Nanobody variants against a PqqD family protein

The target was the HPr-rel-A system PqqD family protein from Cyanophyceae.

Target sequence: MSPLSSLTISNDGFAFNVTTGESYTLNRCAQMVLHRLRSSETQEQIVQAIASEFGMAQGIVERDVADFFQQLHRLGFAGANS

Starting nanobody, numbered sequentially along the chain: EVQLVESGGGVVQPGGSLRLSCAASGFTISSYSMYWYRQAAGIERELIAYIDSFGTAHYVDSVKGRFTISRDNSENTMYLQMNSLRAEDTGLYYCARPDRPGLFEISPLRALGHWGQGTLVTVSS

All structures and binding outcomes described here were predicted by computation, not measured in a laboratory.

Trial 1 made Thr56Asp + Leu109Val in the starting nanobody. Thr56 in CDR2 had no steady contact, while Leu109 in CDR3 touched target Ser23 and Tyr24. The result was a better predicted binder and became the working design. Val109 kept the same contacts, and Asp56 formed a salt bridge with target Arg28. Charge pairing was the likelier cause, although the substitutions came together.

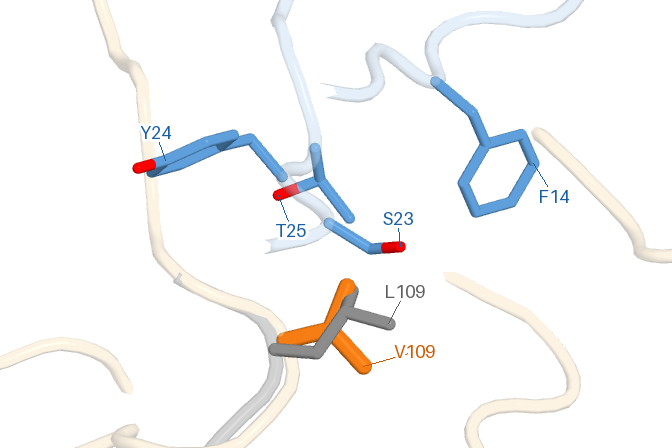
Leu109Val beside target Ser23 and Tyr24, with the old side chain gray, the new one orange and target residues blue. The close-ups each come from a single predicted structure, whose polar contacts are dashed; a bond that most other predictions lack is treated as absent in the text.

Trial 2 introduced Ile106Pro in CDR3, where isoleucine lay among target Tyr24, Leu26, Phe68, Gln71, Leu72 and Leu75. This was a poorer predicted binder. Proline reached only Phe68, Gln71 and Leu75, the backbone hydrogen bond to Gln71 disappeared, and binder Glu105 lost target Asn27. The ring probably filled this hydrophobic patch badly and distorted the neighboring backbone.

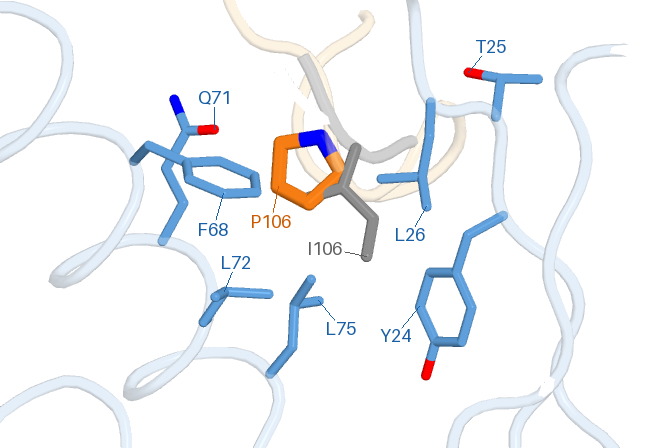
Ile106Pro among target Tyr24, Leu26, Phe68, Gln71, Leu72 and Leu75.

Trial 3 combined Glu105Asp + Ser107Tyr + Pro108Ser in CDR3. Glu105 and Ser107 made backbone hydrogen bonds to target Asn27 and Thr25 respectively, and Pro108 rested against target Tyr24 and Leu75. The variant was a comparable predicted binder and was not kept. The backbone bonds survived, while Ser108 gave up Leu75 and hydrogen-bonded to target Glu22, so gains and losses may have cancelled.

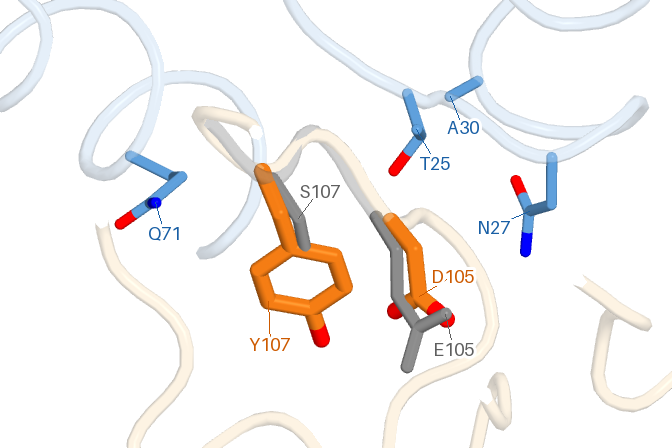
Glu105Asp + Ser107Tyr near target Thr25 and Asn27.

Trial 4 changed CDR2 with Asp52Ser + Asp56Asn + Ala57Thr. Asp52 touched target Asn27, Asp56 paired with target Arg28, and Ala57 had no steady partner. A far poorer predicted binder resulted. It could not be placed reliably on the target, so the loss of negative charge near Arg28 was only a possible explanation.

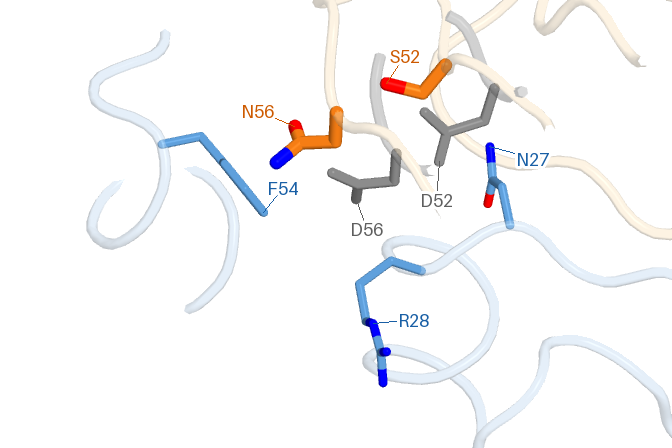
Asp52Ser + Asp56Asn near target Asn27 and Arg28.

Trial 5 tested Ser107Tyr alone, where serine bonded to target Thr25 backbone to backbone. This made a better predicted binder and was carried forward. Tyrosine kept that bond without adding contacts, which left the gain largely unexplained. Binder Glu105 acquired another hydrogen bond to target Asn27, perhaps reflecting an indirect effect on the loop.

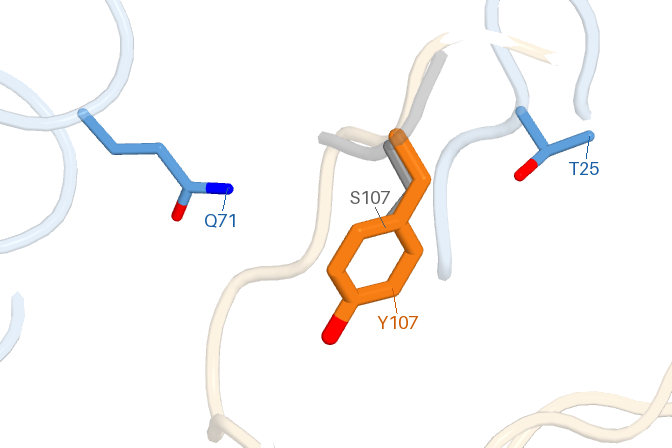
Ser107Tyr with target Thr25 and Gln71.

Trial 6 made His58Asn + Glu105Asp. His58 in CDR2 hydrogen-bonded to the backbone of target Asp12 and touched Gly13 and Phe14 beside it; binder Glu105 held target Asn27. The variant was a similar predicted binder and was set aside. Asn58 only grazed the target, and Asp105 kept the backbone bonds but lost the side-chain bond. New hydrogen bonds from binder Asp52 and Leu103 may have compensated.

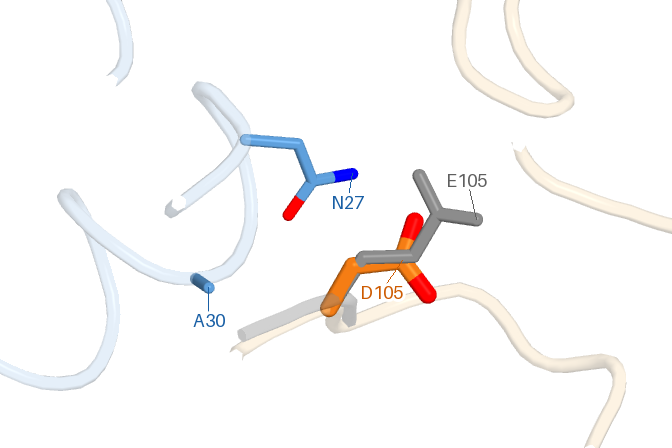
Glu105Asp beside target Asn27 and Ala30.

Trial 7 paired Phe54Tyr + Asp56Trp in CDR2. Binder Phe54 lay against target Asn27, Arg28, Cys29 and the target's own Phe54, while Asp56 formed the bridge to Arg28. This was a far poorer predicted binder. Tyr54 retained only target Cys29 and Phe54, and Trp56 touched Arg28 without a salt bridge. Aromatic bulk apparently could not replace the lost charge pairing and fit.

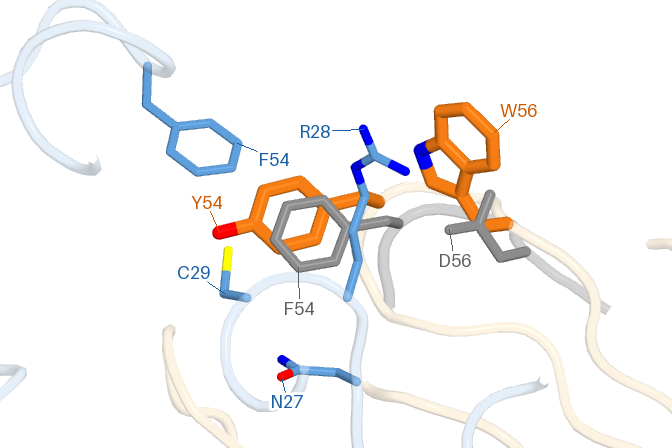
Phe54Tyr + Asp56Trp with target Asn27, Arg28, Cys29 and Phe54.

Trial 8 made Leu103Asn + Glu105Asp + Tyr107Leu in CDR3. Leu103 contacted target Cys29, Met56 and Asp64, while Glu105 and Tyr107 bonded to target Asn27 and Thr25. The combination gave a far poorer predicted binder. Those backbone bonds persisted, but Asn103 lost Cys29 and Asp64, and Asp105 no longer rested against Asn27. A polar amide plausibly suited the nonpolar cysteine and methionine surface less well, though it was not tested alone.

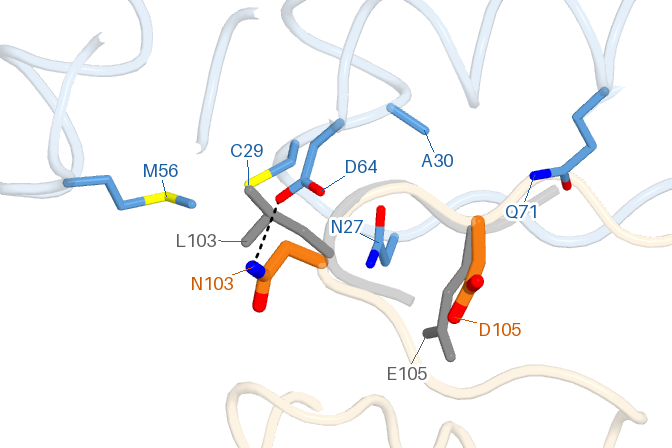
Leu103Asn + Glu105Asp near target Asn27, Cys29, Met56 and Asp64.

Trial 9 tested Ile106Gln, replacing the residue seated in the target's hydrophobic patch around Leu26 and Phe68. The variant was a far poorer predicted binder. Glutamine still met target Leu26, Phe68 and Leu72 but lost Tyr24, Gln71 and Leu75. Burying an amide without hydrogen-bond partners was probably costly.

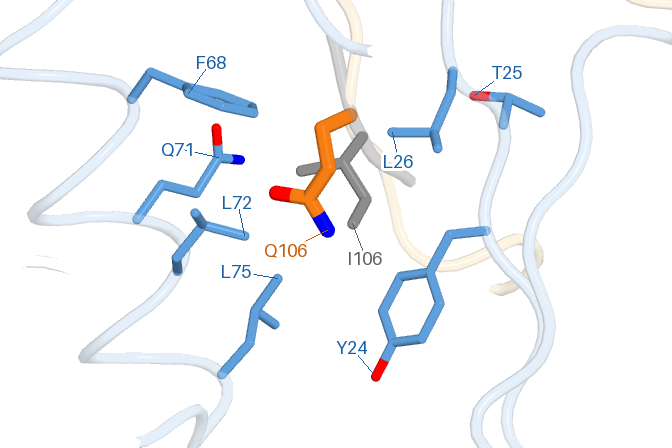
Ile106Gln among target Tyr24, Leu26, Phe68, Gln71, Leu72 and Leu75.

Trial 10 introduced Phe54Arg, where the binder's ring covered target Asn27, Arg28, Cys29 and Phe54. It yielded a poorer predicted binder. Arginine touched only target Phe54. A flexible, positive side chain likely fitted this surface less well than a flat ring, particularly next to target Arg28.

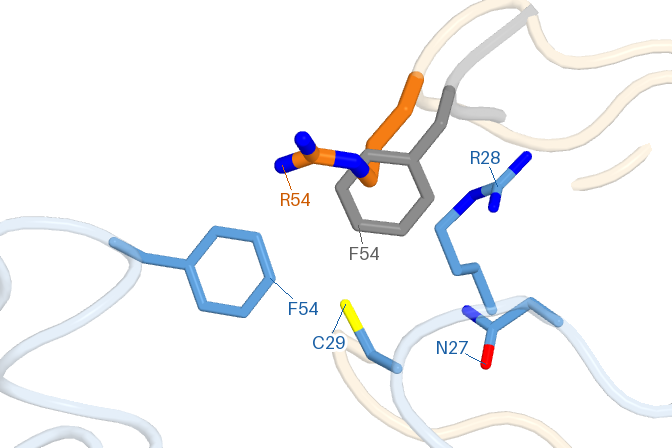
Phe54Arg with target Asn27, Arg28, Cys29 and Phe54.

Trial 11 combined Gly102Tyr + Phe104Leu + Tyr107Leu in CDR3. Gly102 only brushed target Asn27, Phe104 occupied a pocket of target Cys29, Ala30, Val33, Ile50, Asp64, Val65 and Phe68, and Tyr107 bonded to the backbone of target Thr25. This was a better predicted binder, and all three substitutions entered the working design. Tyr102 leaned on target Gln71, while Leu104 stayed in the pocket, losing Ala30 and Asp64 but adding a backbone hydrogen bond to Gln71. Leu107 kept its backbone bond. Binder Arg100 gained a salt bridge to target Asp67, and binder Phe54 a backbone bond to target Arg28. The loops may have settled more favorably, but no single substitution could be credited.

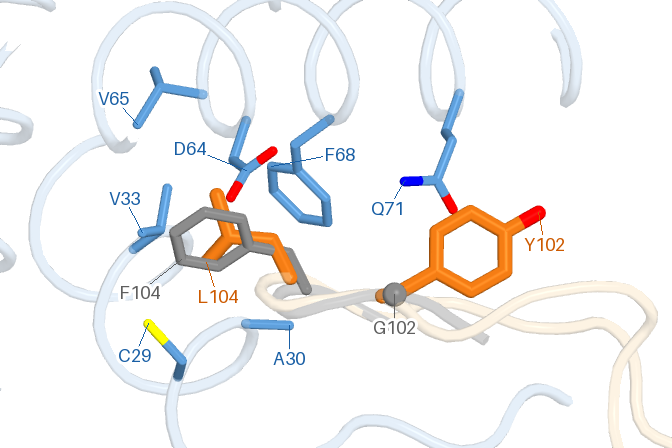
Gly102Tyr + Phe104Leu with target Cys29, Val33, Val65, Phe68 and Gln71.

Trial 12 made Ile106Leu, with isoleucine now touching target Tyr24, Leu26, Phe68, Leu72 and Leu75. The result was a comparable predicted binder, so isoleucine stayed. Leucine kept Tyr24 and Phe68, exchanged the target leucines for Phe77, and made a backbone bond to target Gln71. The patch seemed to accept another branched hydrocarbon in a different arrangement.

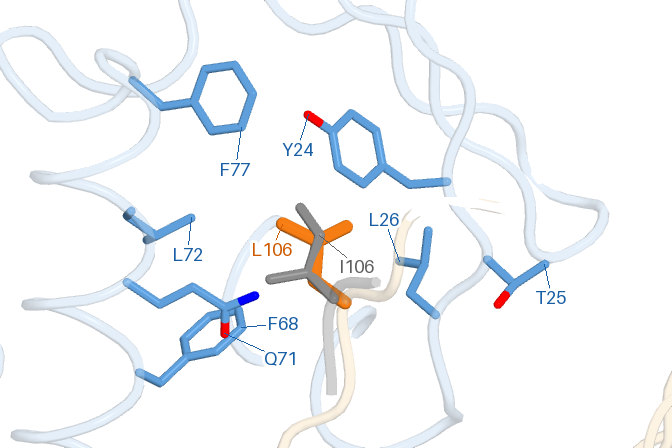
Ile106Leu among target Tyr24, Phe68, Gln71 and Phe77.

Trial 13 paired Phe54Asp + Glu105Thr. Binder Phe54 covered target Asn27 to Cys29 and target Phe54, and Glu105 held Asn27 through backbone bonds. A far poorer predicted binder emerged, with no dependable docked arrangement from which to read contacts. Losing the aromatic ring may have mattered, as may placing a beta-branched residue in the closely paired CDR3 backbone.

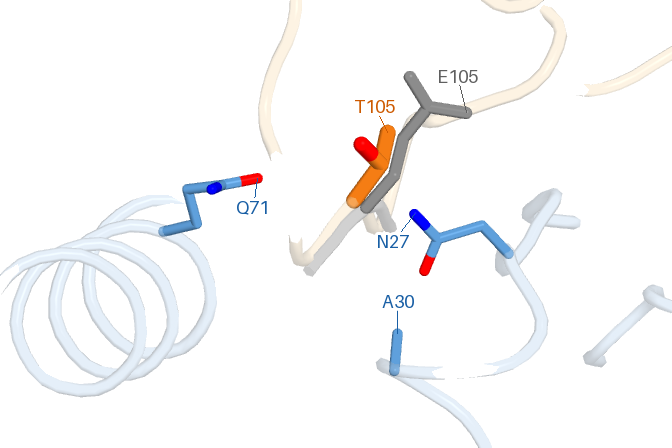
Glu105Thr near target Asn27, Ala30 and Gln71.

Trial 14 tested Val109Leu, where valine bonded to the backbone of target Ser23 and touched target Tyr24. This was about as good a predicted binder, and valine remained. Leucine made the same contacts. Their apparent interchangeability supported Thr56Asp as the source of the gain in trial 1.

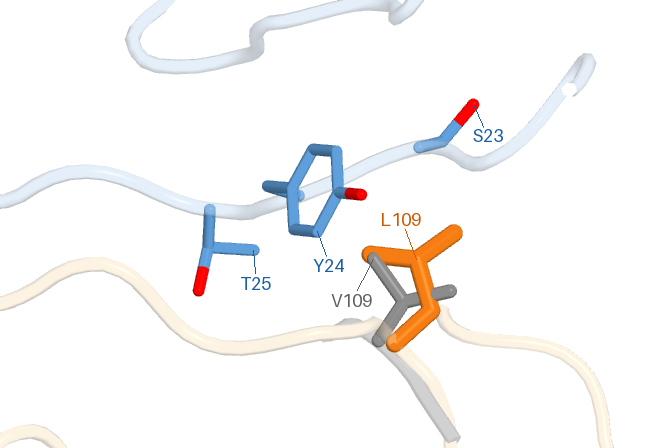
Val109Leu beside target Ser23, Tyr24 and Thr25.

Trial 15 introduced Tyr35Ser in CDR1, where tyrosine both touched and hydrogen-bonded to target Thr25. The variant was a similar predicted binder and was not adopted. Serine made no lasting contact, which suggested that the tyrosine contributed little, perhaps because binder Tyr50 and Leu107 also engaged Thr25.

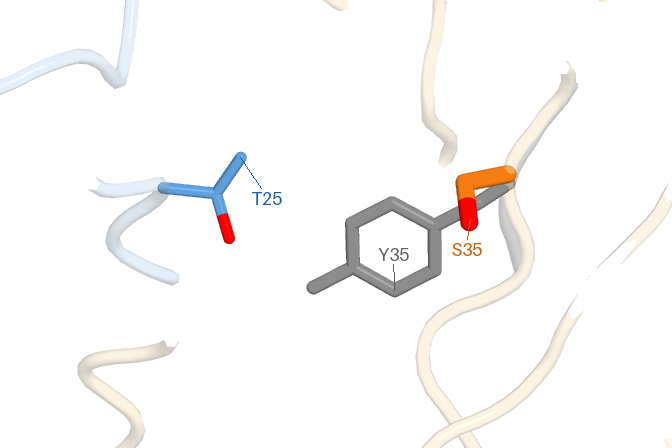
Tyr35Ser with target Thr25.

Trial 16 made Ser53Ile + Phe54Tyr in CDR2. Ser53 skimmed target Asn27, and binder Phe54 lay over target Asn27 to Cys29 and Phe54. The pair produced a poorer predicted binder. Ile53 found no steady partner and Tyr54 preserved the ring's contacts, so the local picture explained little. Binder Leu103 lost target Cys29 and Leu104 lost target Ile50, possibly through a shift in docking.

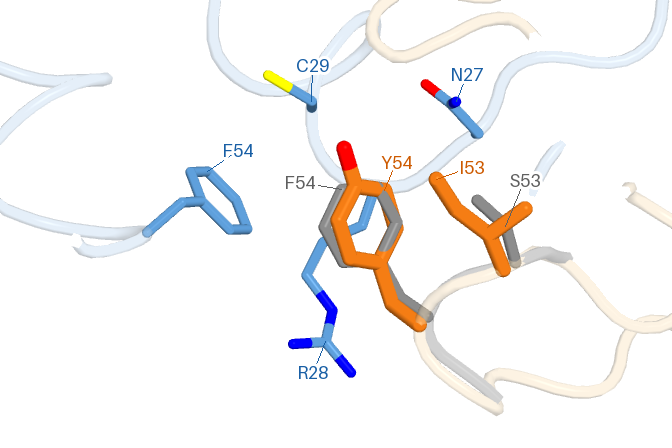
Ser53Ile + Phe54Tyr with target Asn27, Arg28, Cys29 and Phe54.

Trial 17 combined Leu104Phe + Leu107Tyr + Val109Leu. Leu104 filled its pocket and bonded to target Gln71, while Leu107 and Val109 paired with the backbone of target Thr25 and Ser23. This was a poorer predicted binder. Phe104 regained target Ala30 and Asp64 but lost the Gln71 bond, and binder Arg100 lost its salt bridge. Since tyrosine at 107 had helped relative to serine and Val109Leu alone had been neutral, the bulkier ring at 104 was the main suspect, though unproven.

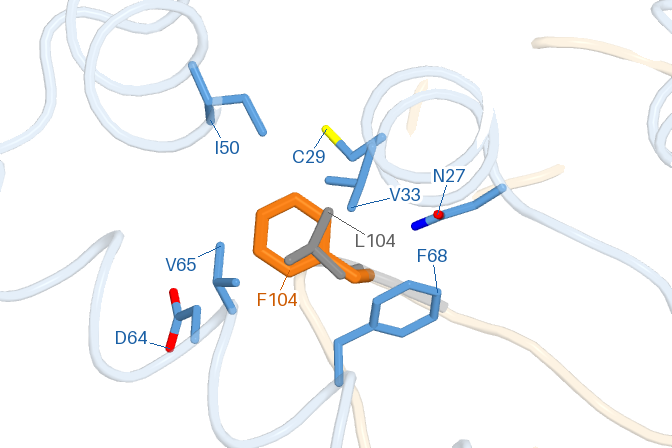
Leu104Phe among target Cys29, Val33, Ile50, Asp64, Val65 and Phe68.

Trial 18 paired Glu105Tyr + Ile106Met. Glu105 made backbone bonds to target Asn27, and Ile106 sat in the patch around target Phe68. The outcome was a far poorer predicted binder. Tyr105 touched target Thr25, Leu26 and Asn27 but lost the backbone bonds, while Met106 extended to target Leu7 and Phe77 and left Leu75. The wider contact probably failed to repay the broken backbone pairing.

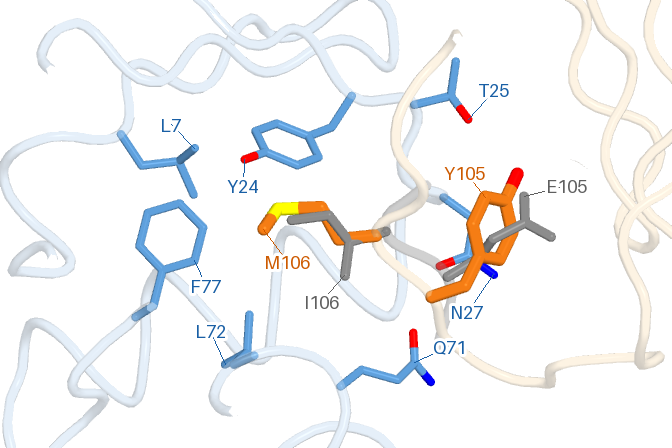
Glu105Tyr + Ile106Met with target Leu7, Tyr24, Thr25, Asn27 and Phe77.

Trial 19 made Asp52Thr + Glu105Asp + Val109Ile. Asp52 touched target Asn27 and hydrogen-bonded to the backbone of target Arg28, while Glu105 and Val109 paired with target Asn27 and Ser23. This gave a far poorer predicted binder. Asp105 and Ile109 preserved their predecessors' contacts, but Thr52 lost the Arg28 bond, and binder Phe54 lost both Asn27 and its own bond to Arg28. That pattern pointed to Asp52Thr without isolating it.

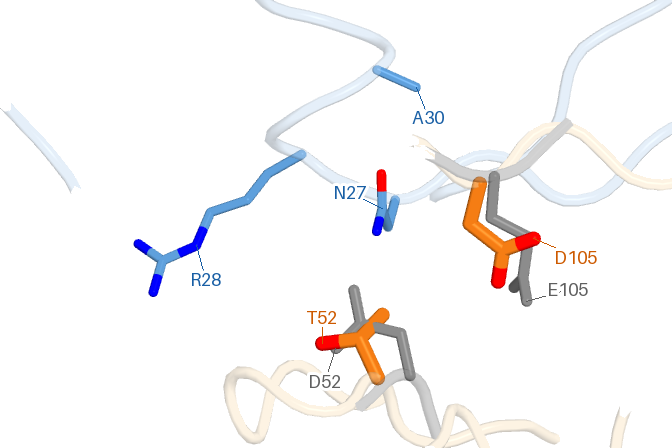
Asp52Thr + Glu105Asp near target Asn27, Arg28 and Ala30.

The best variant overall was the working design from trial 11. It differed from the start by Thr56Asp + Gly102Tyr + Phe104Leu + Ser107Leu + Leu109Val and was a far better predicted binder, with a confidently modelled interface.

Final sequence: EVQLVESGGGVVQPGGSLRLSCAASGFTISSYSMYWYRQAAGIERELIAYIDSFGDAHYVDSVKGRFTISRDNSENTMYLQMNSLRAEDTGLYYCARPDRPYLLEILPVRALGHWGQGTLVTVSS

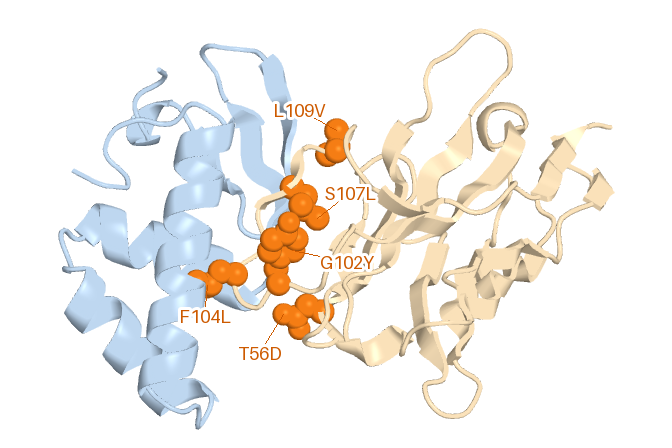
The final complex, with the target pale blue, the binder pale orange and side chains that differ from the start as orange spheres.

The predictions favored a CDR3 whose backbone at 105, 107 and 109 paired with target Asn27, Thr25 and Ser23. Side chains there had some freedom: glutamate or aspartate at 105, leucine or tyrosine at 107, and valine or leucine at 109. They also favored aliphatic residues against the target's helices, with leucine at 103 and 104 and isoleucine or leucine at 106, accompanied by Tyr102 on target Gln71. In CDR2, the preferred arrangement was phenylalanine at 54 between aspartates at 52 and 56, which engaged the backbone and charge of target Arg28. Several of these preferences rested on combined substitutions. Binder Tyr35 and His58 appeared replaceable, while Leu47 and Tyr50 contacted target Phe14 but were never varied.

The predictions disfavored proline or glutamine at 106 and arginine at 54. Every combination that replaced binder Phe54, removed either of those aspartates, made position 103 polar or broke the backbone pairing with target Asn27 was also a poorer predicted binder.